Student: The target is an (S)-ureidoglycine aminohydrolase cupin domain-containing protein from Rhizobiaceae.

Target sequence: MSLLIKFDQSKLGTPVTRKCDPEKLVEGDPTYSTWAFEDARNGEVITGIWEATPGSNHSIKGEKFEFCHLLEGVIELTEQGQEPRIFRKGDSFMMKPGYVGIWKTIETVRKIYVIVG

Starting minibinder: QLLELELYDKNGVTMKVEKIGDDKFKVIFQKGKYRTEAEVNIKNASPEQRRLAFRQLLNLYRNVAKTEDEGEESEEAEIDFKSLDELYDFLFQ

Predicted complex (target, then binder):
């Protein structure tokens, strides 16, 4: 198995889909789709492609770190105690351990993610 | 929706599979009050696509397995590979 892995959107299969857990739902009825890619460090690092339809959910990172790169869509992220910020296709950002906020999907969003922890 | 499989592992996680279509399954992980569920469609899935879909189910399992009944989270929950291998074989054999 090669150790060099491309996040190739043209070869995505069927995702694993979920609805928002009721305790995390803020607004709407979003559907989440995940295409898991390779992990590392015995599962401590996970990667993949994720997609969400419009809606809002609580985003609480706890001890985890998450890097995101947006491939499509528009989101509004509101960190607790701060003003909302808009992110769209081509933007990259991270949510550090301890992050608490609201993830609002305005236009169906797709991201590459790397989660550590 | 027909229950096809029910497993209970050493971490206290109940794993259920319900058939909801010809090649479509609902997979449910539960530990105490914490419950998560996902849908997976294996129609025409290649071996690699099946492996990657299962990797996501493993991620969901890990999240549930880390959760204690009183909401306390443990970073050191041990993976029960035997039960997970049974789940894989059922879904993708």
């Amino acid at each position: 198995m090669s150790l060099l892995i491309k996040f190739d959107q043209s070869k995505l299969g069927t995702p694993v889909t979920r609805k928002c857990d009721p305790e995390k739902l803020v607004e709407g009825d979003p559907t989440y789709s995940t295409w898991a890619f390779e992990d590392a460090r015995n599962g401590e690092v996970i990667t993949g492609i994720w997609e969400a339809t419009p809606g809002s959910n609580h985003s609480i990172k706890g001890e985890k770190f998450e890097f995101c790169h947006l491939l499509e869509g528009v989101i509004e992220l509101t960190e607790q105690g701060q003003e909302p910020r808009i992110f769209r296709k081509g933007d990259s950002f991270m949510m550090k351990p301890g992050y608490v906020g609201i993830w609002k999907t305005i236009e169906t969003v797709r991201k590459i993610y790397v989660i550590v922890g | 929706q027909l229950l096809e499989l029910e497993l209970y592992d050493k971490n206290g996680v109940t794993m259920k599979v319900e058939k909801i279509g010809d090649d479509k399954f609902k997979v449910i992980f539960q530990k105490g009050k914490y419950r998560t569920e996902a849908e997976v469609n294996i129609k025409n899935a290649s071996p690699e696509q099946r492996r990657l879909a299962f990797r996501q189910l493993l991620n969901l399992y890990r999240n549930v397995a880390k959760t204690e009944d009183e909401g306390e989270e443990s970073e050191e929950a041990e993976i029960d590979f035997k039960s997970l291998d049974e789940l894989y074989d059922f879904l993708f054999q």

All structures and binding outcomes here are computed, and none has experimental support.

The first step changes the binder's R to Y at position 55 and E to Y at position 75. Helical R55 rests on target A36 and forms salt bridges with target E38 and D39; loop residue E75 has no stable contact. Should these mutations go into affinity maturation?

Tutor: No, they are predicted to undermine binding severely, leaving no reliable complex. Tyrosine cannot replace arginine's charge beside that acidic loop, so position 55 is the likelier cause. The starting design remains our reference.

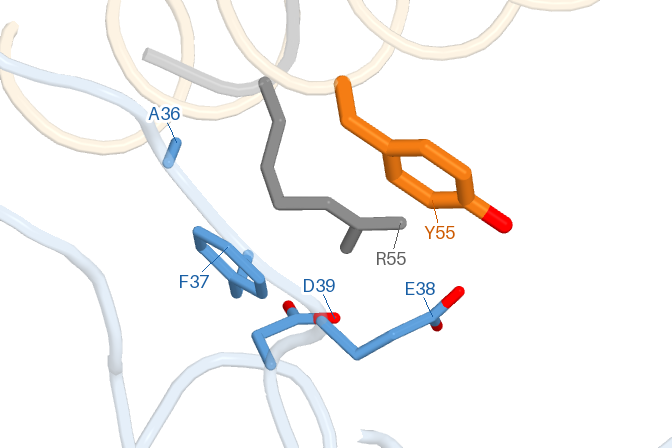
R to Y at position 55 near target A36, F37, E38 and D39, with the old side chain gray, the new orange and the target blue. The close-ups each come from a single predicted structure, whose polar contacts are dashed; the text goes by what most predictions agree on, which may be fewer bonds.

Student: Next come E to L at position 37 and R to E at position 51. Strand residue E37 grazes target R18, and helical R51 pairs with target E38. True or false: the binder no longer binds as well as the reference.

Tutor: True, it is predicted to bind far less well, with no dependable placement. A salt bridge may have turned into repulsion, though either mutation could be responsible.

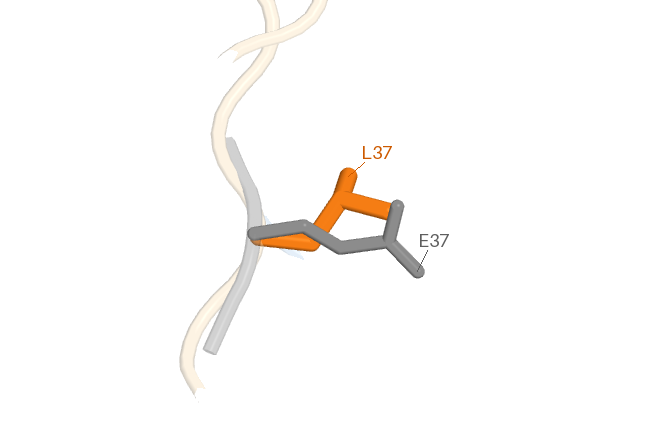
E to L at position 37, overlaid on the reference pose, with no target residue close enough to draw.

Student: Suppose the reference acquires T to D at position 36 and A to E at position 38. On the binder's strand, T36 hydrogen-bonds to target R18 and A38 lies against it. Which way would binding move?

Tutor: Sharply downward, the prediction says, and the pose becomes uncertain. Acids might seem natural partners for arginine, but these may fit poorly where small, neutral residues sat.

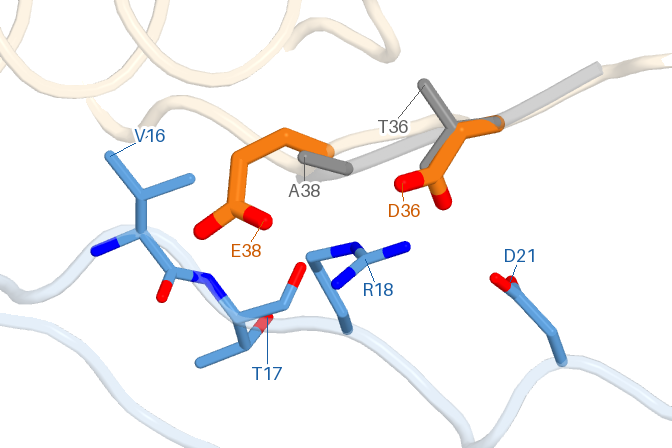
T to D at position 36 and A to E at position 38, overlaid near target V16, T17, R18 and D21.

Student: Helical Q56 touches target V16 and T34, and L60 leans on target R18. If we swap in Q to H at position 56 and L to E at position 60, does the binder hold on differently?

Tutor: Yes, its predicted hold is much weaker, and no trustworthy pose emerges. Perhaps a rigid ring and a new charge disturb close packing.

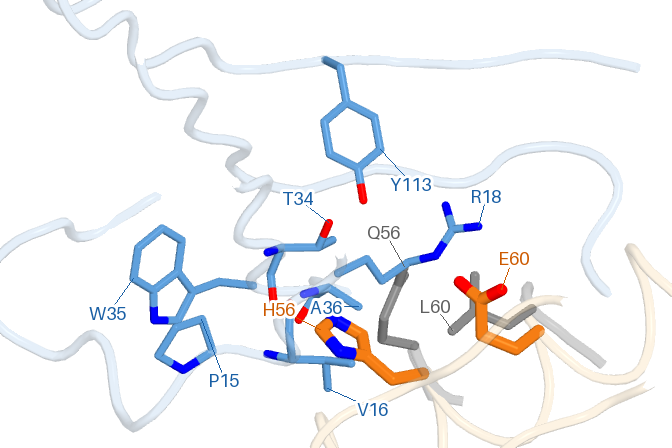
Q to H at position 56 and L to E at position 60, overlaid near target V16, R18 and T34.

Student: Take A to Y at position 38, beside target R18, and L to A at position 52, which rests against target F37. True or false: this variant binds less tightly than the reference.

Tutor: True, far less tightly by prediction, with no settled arrangement. Tyrosine could crowd the strand while alanine removes hydrophobic contact from the helix; I cannot separate the effects.

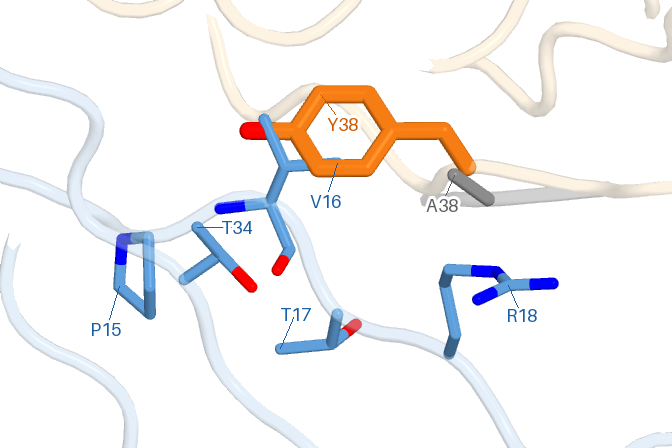
A to Y at position 38, overlaid near target V16, T17 and R18.

Student: Do N to Y at position 41 and L to W at position 60 compromise recognition? Strand residue N41 brushes target T14, and L60 meets target R18.

Tutor: Yes, predicted recognition suffers badly, and the binder has no clear placement. Both side chains grow, so crowding is plausible.

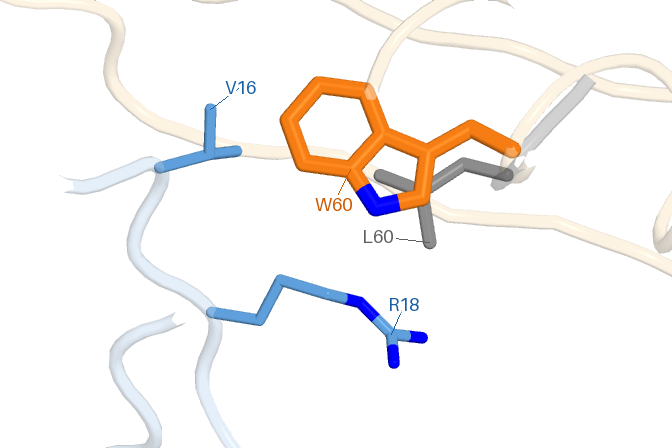
L to W at position 60, overlaid near target V16 and R18.

Student: On the helix, Q49 sits against target G13 and K66 skims target G117. Should Q to D at position 49 and K to R at position 66 go into maturation?

Tutor: No, they seem to weaken modelled binding. D49 only grazes target G13 and T14. R66 hydrogen-bonds to the target's G117 backbone but approaches the like charge of target K64. The binder also loses T36's bond to target R18 and L52's contact with target F37, losses that probably outweigh the new bond.

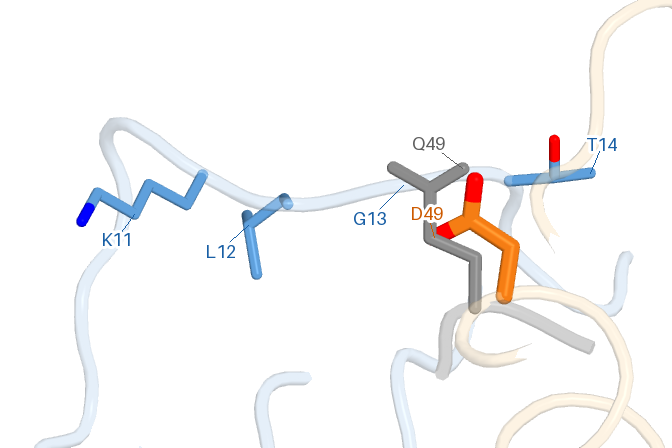
Q to D at position 49 near target K11, L12, G13 and T14.

Student: Now T to E at position 36, which bonds to target R18, accompanies R to Y at position 55, which pairs with target E38 and D39. True or false: this no longer matches the reference's binding.

Tutor: True, predicted binding is far poorer, without a credible pose. Y55 has now fared badly with different partners, strengthening the suspicion against it, so we learn little about E36.

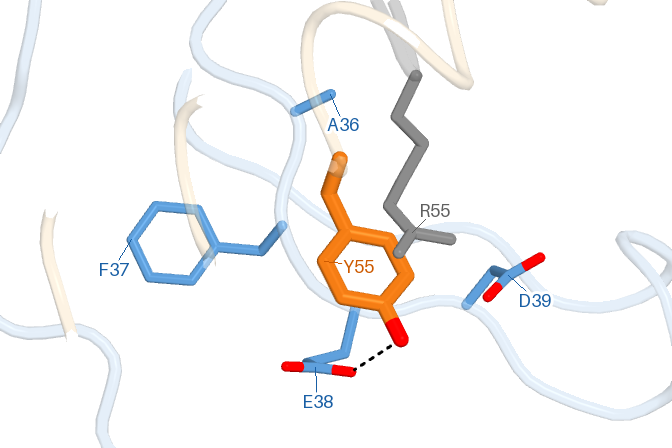
R to Y at position 55 beside target A36, F37, E38 and D39.

Student: Imagine A to R at position 53 and N to Y at position 63. On the helix, A53 lightly touches target V16 and N63 hydrogen-bonds to target K64. Where would binding go?

Tutor: Most likely far downward, as no convincing complex is predicted. A long, charged residue may be unwelcome near that valine, but tyrosine's role is unresolved.

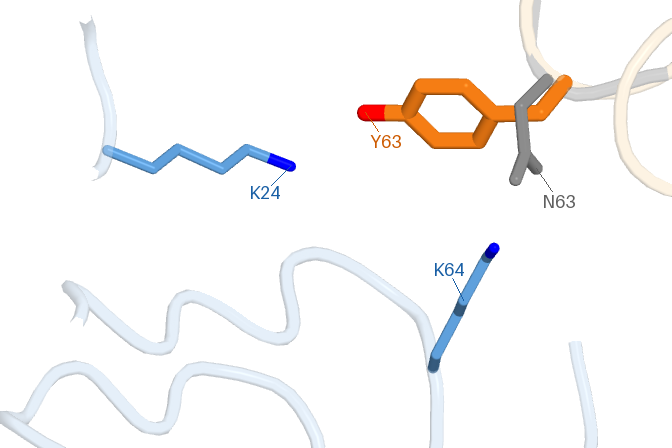
N to Y at position 63, overlaid near target K24 and K64.

Student: Helical N59 contacts target I46, and N63 bonds to target K64. With N to R at position 59 and N to E at position 63, does the binder hold on differently?

Tutor: Yes, it is predicted to hold on better, and this becomes the reference. R59 lies along target A36 and I46, forms a salt bridge with D39, and hydrogen-bonds to Y113 and the backbones of F37 and T47. E63 has no lasting contact, so arginine's reach and charge probably explain the gain. Binder L52 now also meets target W35, and R55 gains target F37 and the A36 backbone. However, R55 loses its bridge to target D39, and R51 its bridge to target E38.

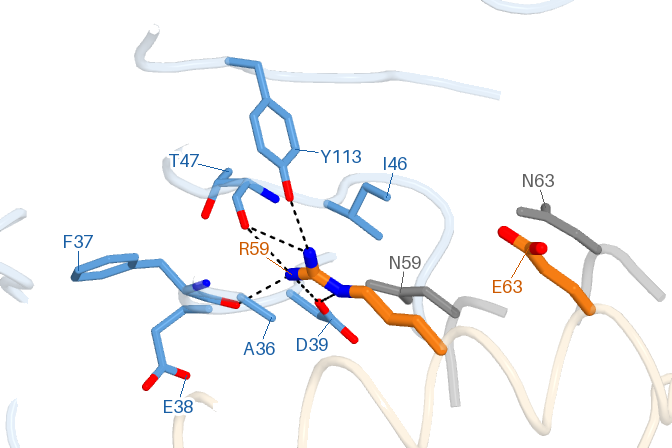
N to R at position 59 and N to E at position 63, with target A36, F37, D39, I46, T47 and Y113.

Student: Consider L to K at position 57, which grazes target V16, and R to V at position 59, the center of that network. True or false: this binds less tightly than the reference.

Tutor: True, the computed binding is much weaker and the pose unreliable. Valine's side chain cannot make those polar bonds, and lysine brings charge near a hydrophobic residue; either could hurt.

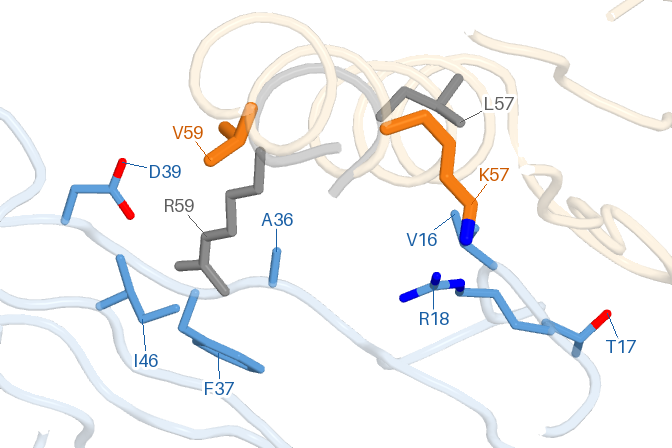
R to V at position 59 and L to K at position 57, overlaid near target V16, D39 and I46.

Student: Q49 now touches target L12 and G13, while Q56 meets target V16 and T34. Do Q to N at position 49 and Q to N at position 56 compromise recognition?

Tutor: Yes, severely in the prediction, which finds no firm placement. The amides remain but sit one carbon closer to the backbone, suggesting that reach matters at one or both positions.

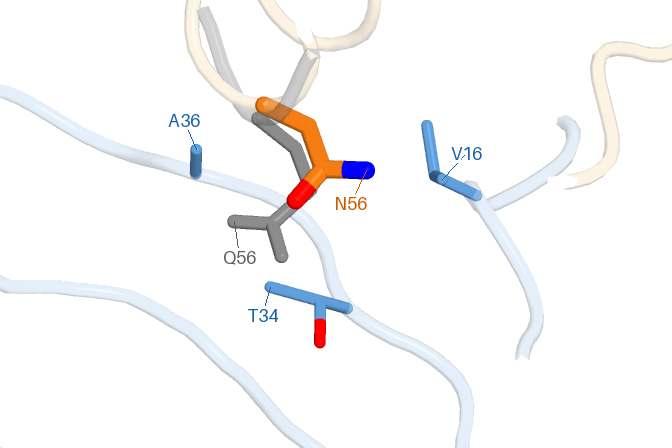
Q to N at position 56, overlaid near target V16, T34 and A36.

Student: Should E to Y at position 39 and L to V at position 52 go into maturation? Strand residue E39 bonds backbone to backbone with target T17, and L52 touches target W35 and F37.

Tutor: They are optional; predicted binding is about the same, so the reference stays. Y39 keeps the backbone bond, which needs no particular side chain, and also rests on T17. V52 touches target W35 and A36. Binder E63 gains a salt bridge to target R18, while N41 loses contact with target T14. The gains and losses may cancel.

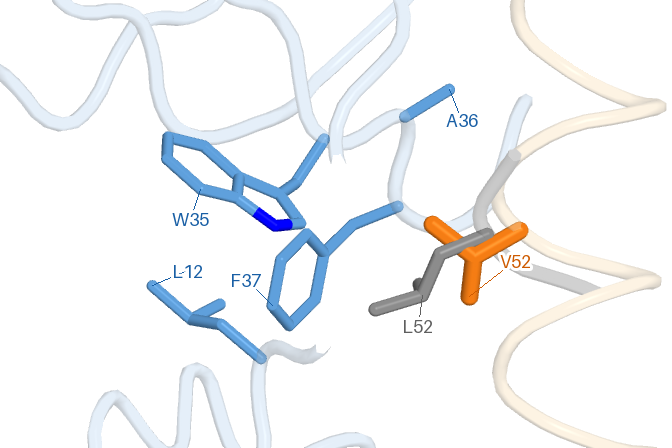
L to V at position 52 among target L12, W35, A36 and F37.

Student: Next are A to M at position 38 and R to E at position 55. A38 skims target V16, T17 and R18; R55 lies along target A36 to E38, bonding to A36's backbone and E38's charge. True or false: this no longer binds as well as the reference.

Tutor: True, it is expected to bind far worse, with no dependable pose. Glutamate would probably be repelled by the acidic loop, and methionine may crowd the strand.

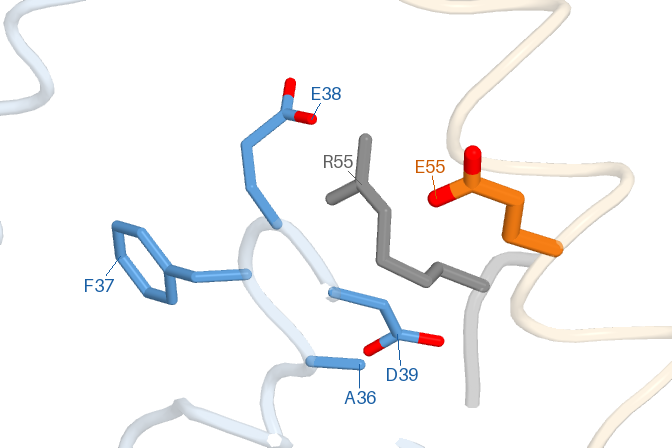
R to E at position 55 near target A36, F37, E38 and D39.

Student: Suppose the reference acquires R to M at position 59 and R to E at position 62. Both helical arginines form salt bridges with target D39, R59 alongside its other bonds. Which way would binding move?

Tutor: Steeply downward in the prediction, with the complex left uncertain. D39 loses both partners and may face a like charge instead.

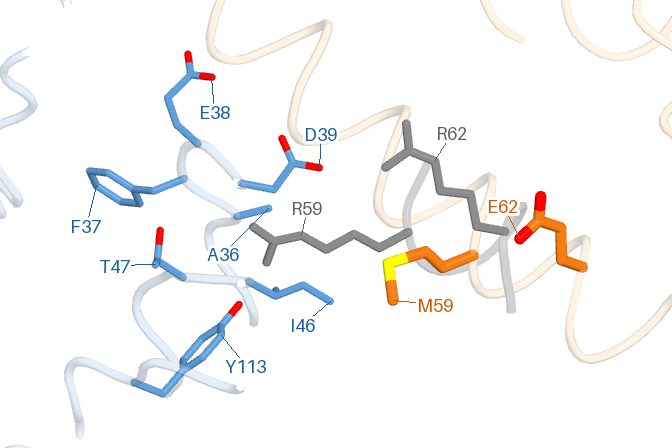
R to M at position 59 and R to E at position 62, with target D39, I46 and Y113.

Student: Loop residue A45 has no persistent contact, and L52 rests on target W35 and F37. With A to L at position 45 and L to F at position 52, does the hold change?

Tutor: Yes, the predicted hold is far better, making this the reference. F52 keeps target W35 and F37 and also reaches L12, while L45 only brushes target T14. Binder Q49 gains a hydrogen bond to the target's K11 backbone, though N41 stops resting against target T14. The larger ring plausibly fills this hydrophobic patch better, but leucine may contribute.

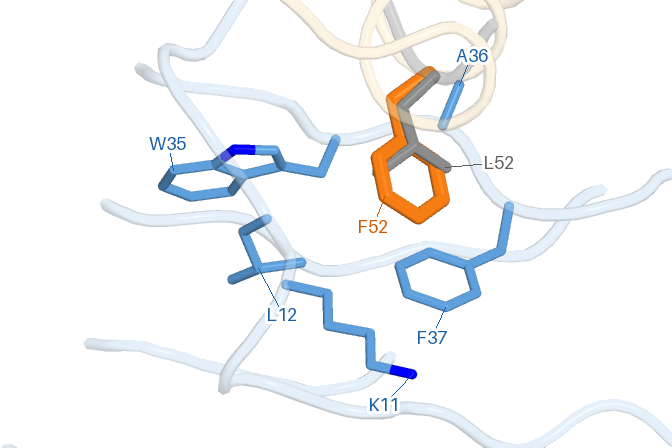
L to F at position 52 among target K11, L12, W35, A36 and F37.

Student: Take E to D at position 37, which grazes target R18, and L to W at position 60, which leans on it. True or false: this binds less tightly than the reference.

Tutor: True, much less tightly by prediction, and without a reliable pose. Tryptophan is common to this loss and an earlier one, hinting that it is too bulky here.

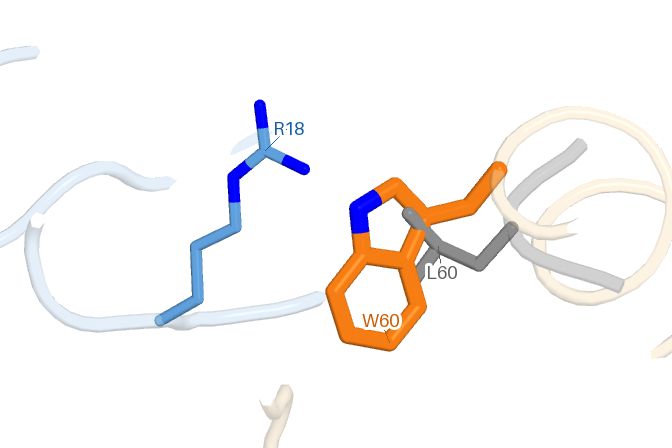
L to W at position 60 beside target R18.

Student: Do E to W at position 48 and R to K at position 59 compromise recognition? Helical E48 lightly touches target K11, and R59 still has its network around target D39.

Tutor: Yes, modelled recognition is heavily compromised, with no clear placement. Lysine keeps the charge with fewer hydrogen-bonding options, but the bulky tryptophan could equally be responsible.

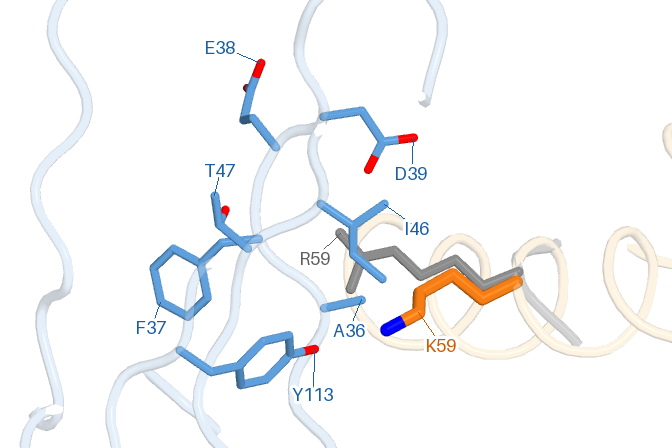
R to K at position 59, overlaid near target D39, I46, T47 and Y113.

Student: Should R to E at position 51 and R to Q at position 59 go into maturation? R51 now just grazes target A36, while R59 bonds to target F37, D39, T47 and Y113.

Tutor: They are optional; predicted binding is roughly unchanged, and the reference stays. E51 still skims target A36, with no salt bridge left to lose. Q59 keeps only target I46, and binder L57 settles against target V16. The contacts do not explain why losing the network costs so little, but R59 appears dispensable in this background.

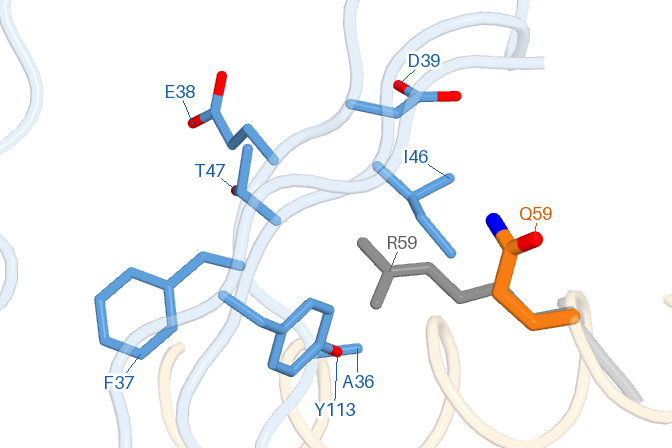
R to Q at position 59 near target D39, I46, T47 and Y113.

Student: Which design is best overall?

Tutor: The one carrying A to L at position 45, L to F at position 52, N to R at position 59 and N to E at position 63. Its predicted binding is far better than the start's, with a confidently modelled interface.

Final sequence: QLLELELYDKNGVTMKVEKIGDDKFKVIFQKGKYRTEAEVNIKNLSPEQRRFAFRQLLRLYREVAKTEDEGEESEEAEIDFKSLDELYDFLFQ

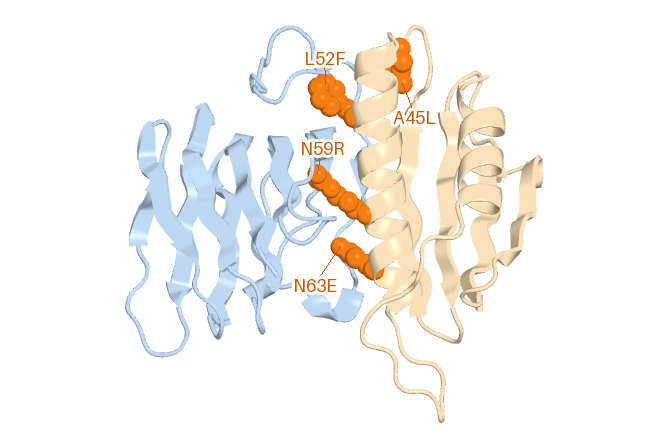
The final complex, with the target pale blue, the binder pale orange and side chains differing from the start as orange spheres.

Student: What does this target want from a binder?

Tutor: The predictions favor a strand and a helix working together. On the strand, T36 bonds to target R18, V40 covers target V16, and backbone bonds link position 39 to target T17 and N41 to target T14.

On the helix, they favor a hydrophobic residue at 52, with phenylalanine in the best design spanning target L12, W35 and F37. They favor arginines at 55 and 62 facing the target's acidic loop, glutamine's reach at 49 and 56, and leucine at 60 against target R18. Arginine suits 59, although glutamine can serve.

They disfavor acids at 36, 55 and 62, larger residues at 38, tyrosine at 55, tryptophan at 60 and shortened glutamines. Because the mutations always come in pairs, each of these preferences remains an inference.